# Binding the loop and helix surface of an EthD domain

The site on this bacterial EthD domain-containing protein posed a mixed chemical problem. Aromatic and aliphatic side chains lay among carboxylates and loop backbone, so a binder had to cover nonpolar surface without stranding polar groups.

Target sequence: MIRVTILYPNEQGAWFDLGYYLDSHIPLALDRLGSAVKGVWVDHGIGAGSQGPRPPFFAMCHFLADSSEAYEKALDPHREELAQDIGNYTNVKPLIQFSEVRLSR

Starting 93-residue minibinder: SLENLSPENQELLEQARGIIAELSPEERRQLREIFAEMAANGGDPQSEAVVEAARGLSNEQRRLHQTAQRIIALFPWEDQEQAVRALIELLEQ

In silico complex, binder last:
């Protein structure tokens, strides 16, 4: 199984509306992606440990999917709609990473 | 100071003023409490207490809360608490 991670960098000049993200964007994404998403985790950045109180990312979302191909296929019809919604909660360009799950407990 | 923003960024401030004018006295009081919590956390709109309180806001209050976050972001991190306190004063008018 794979994990798709969407990260929102916490940079000078950036803003991020966590309320809209949780109440509007994530529900929209889950509705459009449907059964291709086998799990979701949304993390709110709270710090950088010993590196300081300012988290490197405002937020992260992790989707679990059977494969990157299955995820991309489900996403393809909705890319424009989901991309356009980003401006409703942030001016940040998200970073996206596909990862293979090698350990889970 | 909010008055020192560039002409482009003054549009955000005018948007905030327009929304404030439509809020009831109770809606303004509720937002002042949320912004006071934000100021107590260094001007950080991402604190858990602020995020939780914002979930109970009306649509008009939510629009102001987002506009405020956009205004705060225009300031260097070290100045954001002061920017929030200026927004509280705007709500008191």
């Amino acid at each position: 199984m794979i994990r798709v991670t969407i990260l929102y960098p916490n940079e000078q000049g950036a803003w991020f509306d966590l309320g809209y993200y949780l109440d509007s964007h994530i529900p929209l994404a889950l509705d459009r992606l449907g059964s291709a998403v086998k799990g979701v985790w949304v993390d709110h950045g709270i710090g950088a440990g010993s590196q300081g109180p300012r988290p490197p990312f405002f937020a992260m979302c992790h989707f679990l999917a059977d494969s990157s191909e299955a995820y991309e296929k489900a996403l393809d019809p909705h890319r424009e709609e989901l991309a356009q919604d980003i401006g409703n909660y942030t001016n940040v360009k998200p970073l996206i990473q596909f990862s293979e799950v090698r350990l889970s407990r | 100071s909010l008055e020192n923003l560039s002409p482009e960024n003054q549009e955000l401030l005018e948007q905030a003023r327009g929304i404030i004018a439509e809020l009831s006295p109770e809606e303004r009081r509720q937002l002042r409490e949320i912004f006071a919590e934000m100021a107590a956390n260094g001007g950080d709109p991402q604190s858990e207490a602020v995020v939780e309180a914002a979930r109970g806001l009306s649509n008009e209050q939510r629009r102001l809360h987002q506009t405020a976050q956009r205004i705060i972001a225009l300031f260097p991190w070290e100045d954001q608490e002061q920017a929030v306190r200026a927004l509280i004063e705007l709500l008191e008018q």

All structures and changes in binding were computed, and none was confirmed by measurement. Each mutant was built on, and compared with, the working design, the best one up to that point. Mutated positions always belong to the binder.

## Helix 4 and the flanking loops

Given Q to R at position 69, R to Y at 70 and F to E at 75, the model expected greatly diminished binding. Binder Q69 had grazed target W15, F16 and D17, R70 had rested against target W15, and the backbone of F75 had hydrogen-bonded to target Q12. The mutant could not be placed reliably, and no single mutation could be blamed.

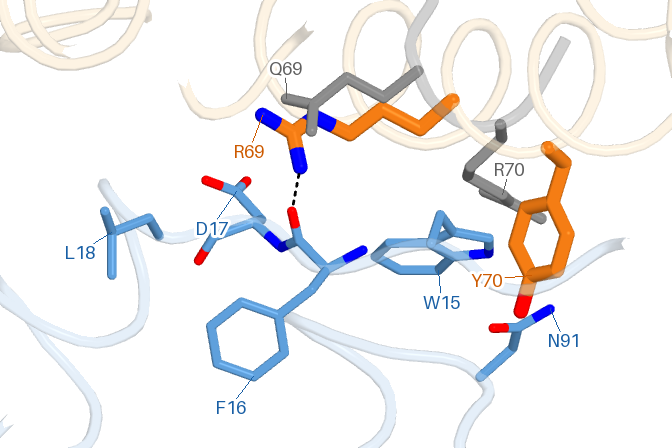
Q to R at 69 and R to Y at 70 near target W15, F16 and D17, with old side chains gray, new ones orange and target residues blue. Throughout, dashed lines are the polar contacts of just the one model drawn; the discussion ignores those that don't recur across predictions.

With Q to R at position 66, predicted engagement faded. Arginine kept the packing against target W15 and D17 and the hydrogen bond to target N88's backbone, but lost glutamine's bond to D17. Despite its complementary charge, it was perhaps too long to serve both partners.

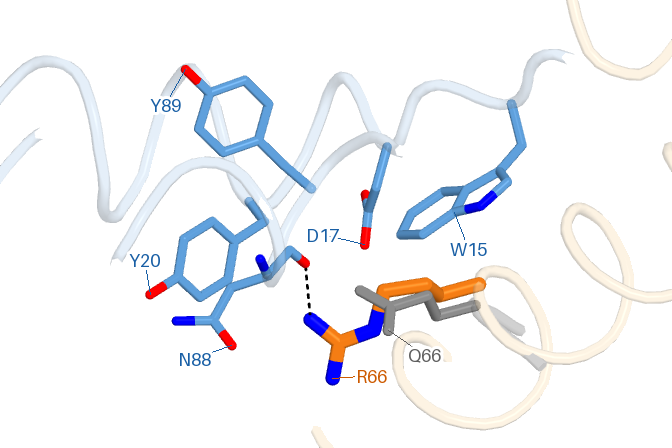
Q to R at 66 among target W15, D17 and N88.

A mutant with R to S at position 62, F to Y at 75 and P to Y at 76 fell far short of the working design in prediction. No dependable pose emerged. Serine could not reproduce binder R62's salt bridge to target D23, although the changes in the loop beside target Q12 may also have mattered.

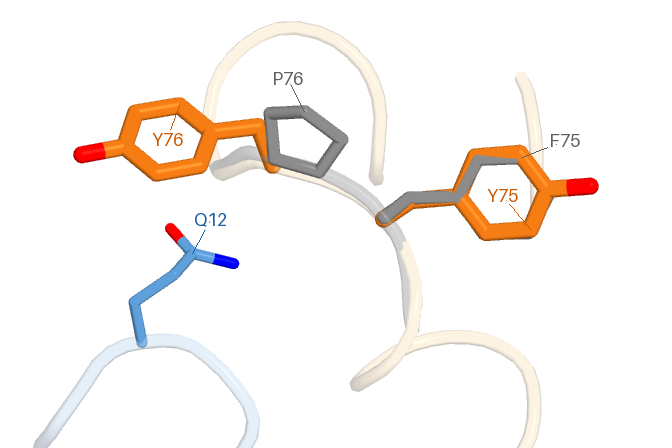
P to Y at 76 and F to Y at 75 near target Q12, laid onto the earlier pose.

My read on R to K at position 55 with Q to K at 69 was a large predicted loss of affinity. The original residues had only brushed the target, R55 at L22 and D23, and Q69 at W15 through D17. Such light contacts did not explain why the mutant's placement became uncertain.

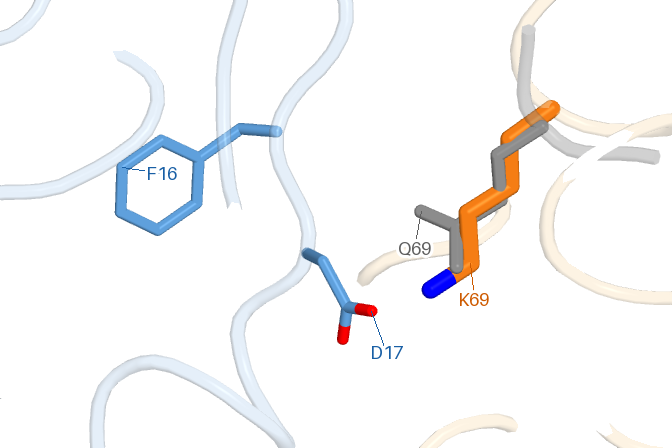
Q to K at 69 beside target F16 and D17.

Swapping V to T at position 51 and R to M at 62 left a much weaker predicted binder, with no trustworthy pose. Threonine introduced a hydroxyl where valine, on helix 3, had met target L18, and methionine removed the charge paired with target D23. Either mismatch could have contributed.

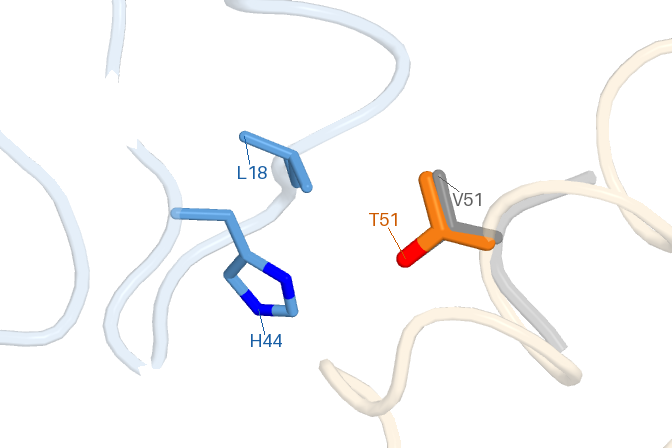
V to T at 51 near target L18 and H44, laid onto the earlier pose.

Given R to Q at position 62 and F to I at 75, expected binding dropped sharply. The pose was again unresolved. Every replacement of binder R62 had removed its charge and fared badly, suggesting a role for the salt bridge to target D23, but none had been made alone.

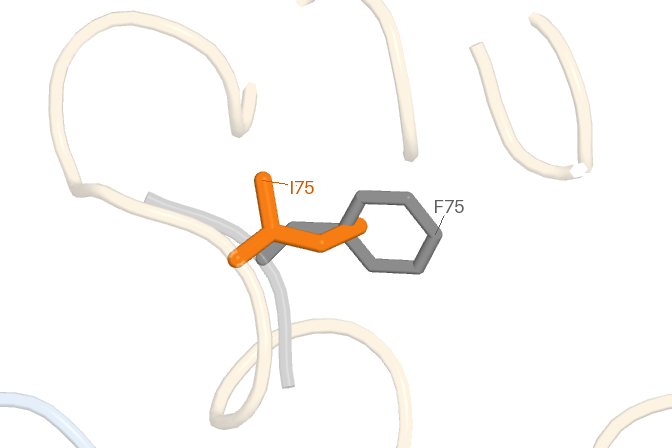
F to I at 75, with no target residue close enough to draw.

## Helix 5, the loop around position 46 and helix 4

With W to P at position 77, modelled engagement fell steeply. The tryptophan, on helix 5, had lain against target E11, Q12 and R54, with a backbone hydrogen bond to Q12. Proline offered no aromatic surface and constrained the backbone, which plausibly explained why no clear pose remained.

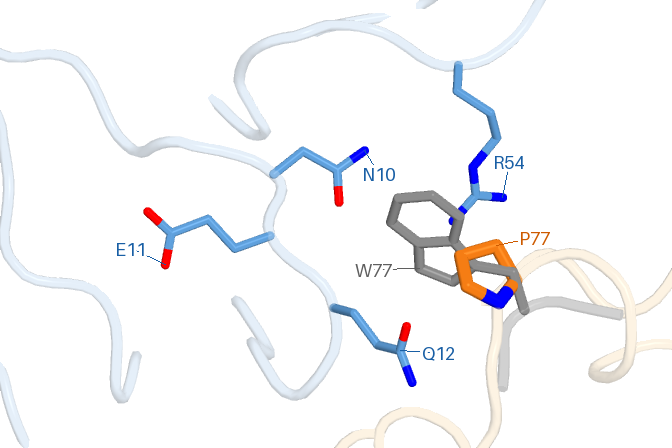
W to P at 77 beside target E11, Q12 and R54.

The mutant with Q to N at position 46 outperformed the working design in prediction. Glutamine had hydrogen-bonded to target F16's backbone and touched target H44 and F58. Asparagine bonded to the backbones of both F16 and L18 and packed against L18 and H44, so the shorter amide apparently fitted this stretch better. Elsewhere, binder Q69 settled against target D17, while binder R62 lost its salt bridge. N46 was carried forward.

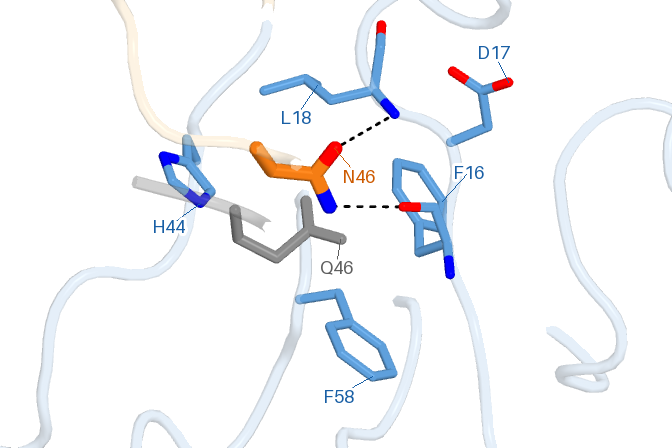
Q to N at 46 among target F16, L18, H44 and F58.

I read Q to Y at position 66 with Q to K at 69 as a probable large loss of affinity. Tyrosine still contacted target W15 but gave up the hydrogen bonds to target D17 and the N88 backbone. Lysine lay against D17, as glutamine had, without forming a salt bridge. Losing the amide at 66 was the likelier cause, though it was not isolated.

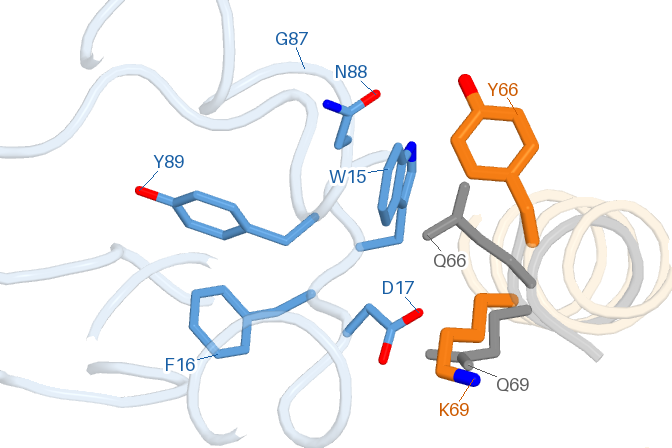
Q to Y at 66 and Q to K at 69 near target W15, D17 and N88.

Swapping S to A at position 47 and Q to L at 69 produced a stronger predicted binder. Alanine, like serine, only skimmed target H44. Leucine kept the contact with target D17 and added target W15, a natural partner for a nonpolar side chain. Binder D44 also gained a hydrogen bond to target H44. The credit could not be divided, and both mutations were kept.

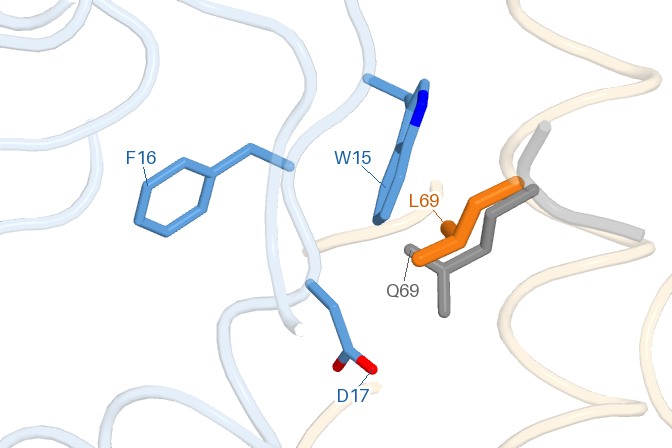
Q to L at 69 beside target W15, F16 and D17.

Given D to A at position 44, N to F at 46 and Q to R at 66, the model expected far poorer binding. Both loop positions lost steady contact, including their hydrogen bonds to target H44 and the F16 and L18 backbone. Arginine retained only packing on target W15. Stripping polar anchors from two regions probably accounted for the decline.

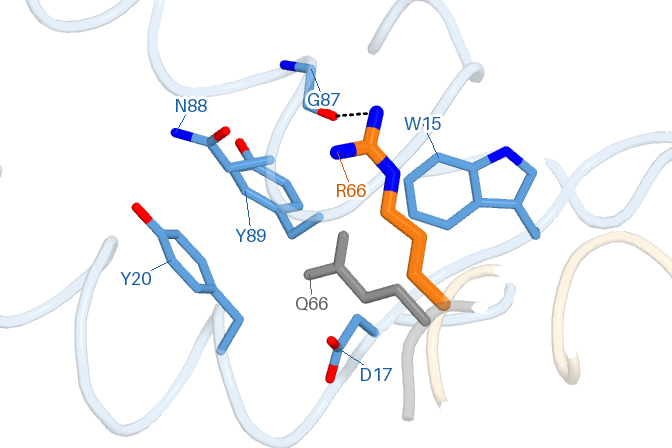
Q to R at 66 near target W15, D17 and N88.

## The helical faces and the loop at position 55

With A to D at position 54, R to K at 55 and A to L at 73, predicted engagement weakened greatly. The mutant had no reliable placement. Aspartate may have been repelled by nearby target D23, lysine may have disturbed the salt bridge binder R55 now made with it, and leucine may have crowded target G13 and W15, where alanine had fitted.

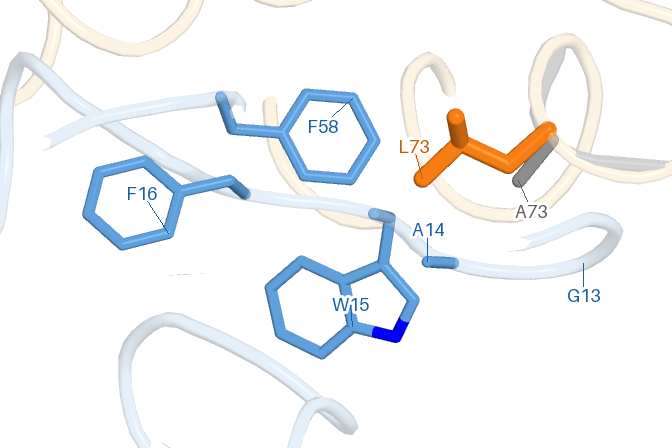
A to L at 73 near target G13 and W15, laid onto the earlier pose.

The mutant with R to A at position 85 performed about like the working design in prediction. Neither residue made lasting target contact from this part of helix 5, although binder N46 lost its packing against target L18. The mutation was not retained.

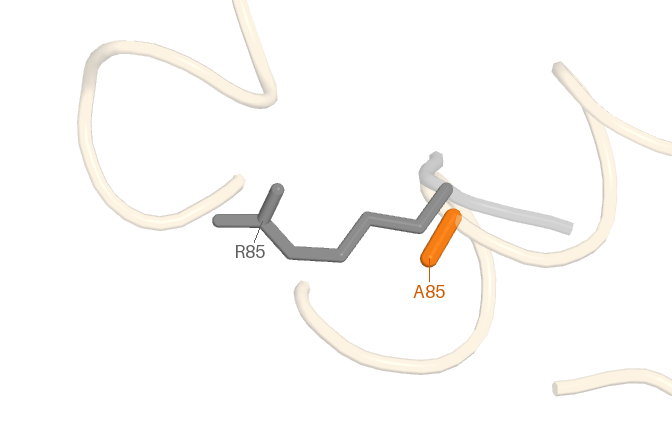
R to A at 85, with no target residue close enough to draw.

My read on N to P at position 59, R to K at 70 and I to V at 72 was a probable gain in affinity. Lysine lay against target W15 as arginine had, and the other positions stayed clear of the target, so the contacts offered no explanation. Proline might have steadied the beginning of helix 4. All three mutations entered the working design.

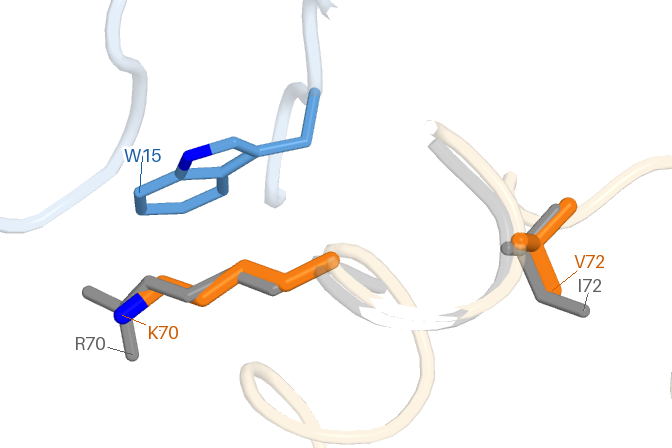
R to K at 70 and I to V at 72, with target W15.

Swapping R to M at position 55 and F to Y at 75 gave a weaker predicted binder. Methionine lost arginine's packing on target L22 and D23 and its salt bridge to D23, a plausible cause, while tyrosine, like phenylalanine, merely grazed target Q12. Binder D44 also traded target H44 for a salt bridge to target R54, and binder N46 left target L18 for F58.

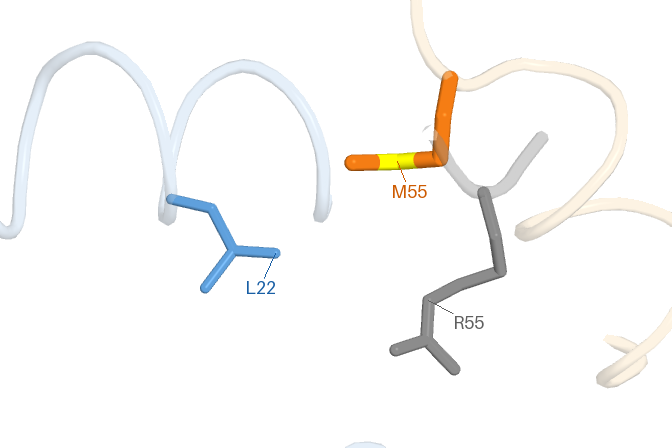
R to M at 55 near target L22, with the old binder laid onto the new pose.

Given K to I at position 70, A to V at 73 and F to I at 75, expected binding was much diminished. Isoleucine at 70 still met target W15, valine added contacts with target Q12, G13 and A14, and the backbone at 75 bonded to Q12. However, binder D44 and N46 lost their hydrogen bonds to target H44 and the F16 and L18 backbone. The new contacts may have pulled the binder off those anchors.

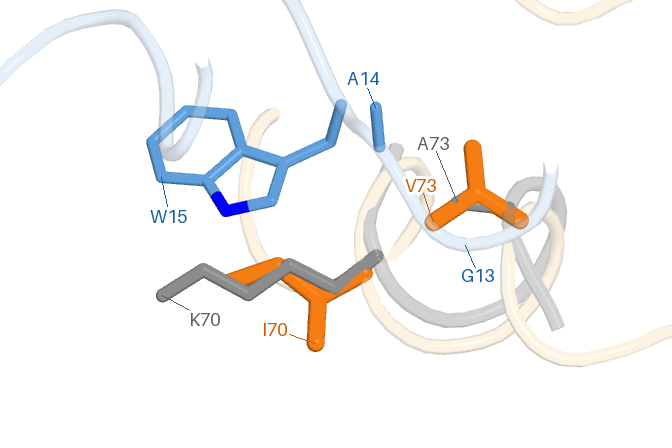
A to V at 73 and K to I at 70 beside target G13, A14 and W15.

## What the target wants

The best design carried N46, A47, P59, L69, K70 and V72. It was predicted to bind far better than the start, with a confidently modelled interface.

Final sequence: SLENLSPENQELLEQARGIIAELSPEERRQLREIFAEMAANGGDPNAEAVVEAARGLSPEQRRLHQTALKIVALFPWEDQEQAVRALIELLEQ

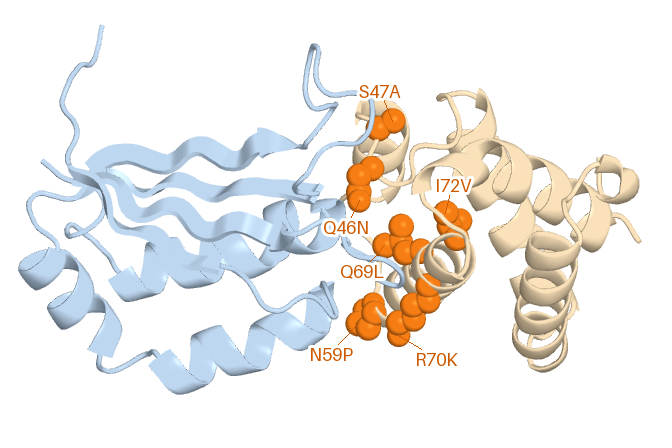
The final complex, with the target pale blue, the binder pale orange and side chains that differ from the start as orange spheres.

The predictions favored amides at two binder positions: N46 for the backbone of target F16 and L18, and Q66 for target D17 and the N88 backbone. Beside N46, binder D44 bonded to target H44 and binder V51 covered target L18. Target W15 was best enclosed by binder Q66, L69, K70 and a small A73, while the broad ring of binder W77 ended up against target P53, R54 and P55. Arginines at binder positions 55 and 62 paired with target D23, with R62 also reaching D17.

The predictions argued most directly against arginine at 66 and proline at 77. On the weaker evidence of combined mutations, they also disfavored replacing either interface arginine, enlarging A73, placing a positive charge at 69, and adding contacts near target Q12 at the expense of the hydrogen bonds from positions 44 and 46.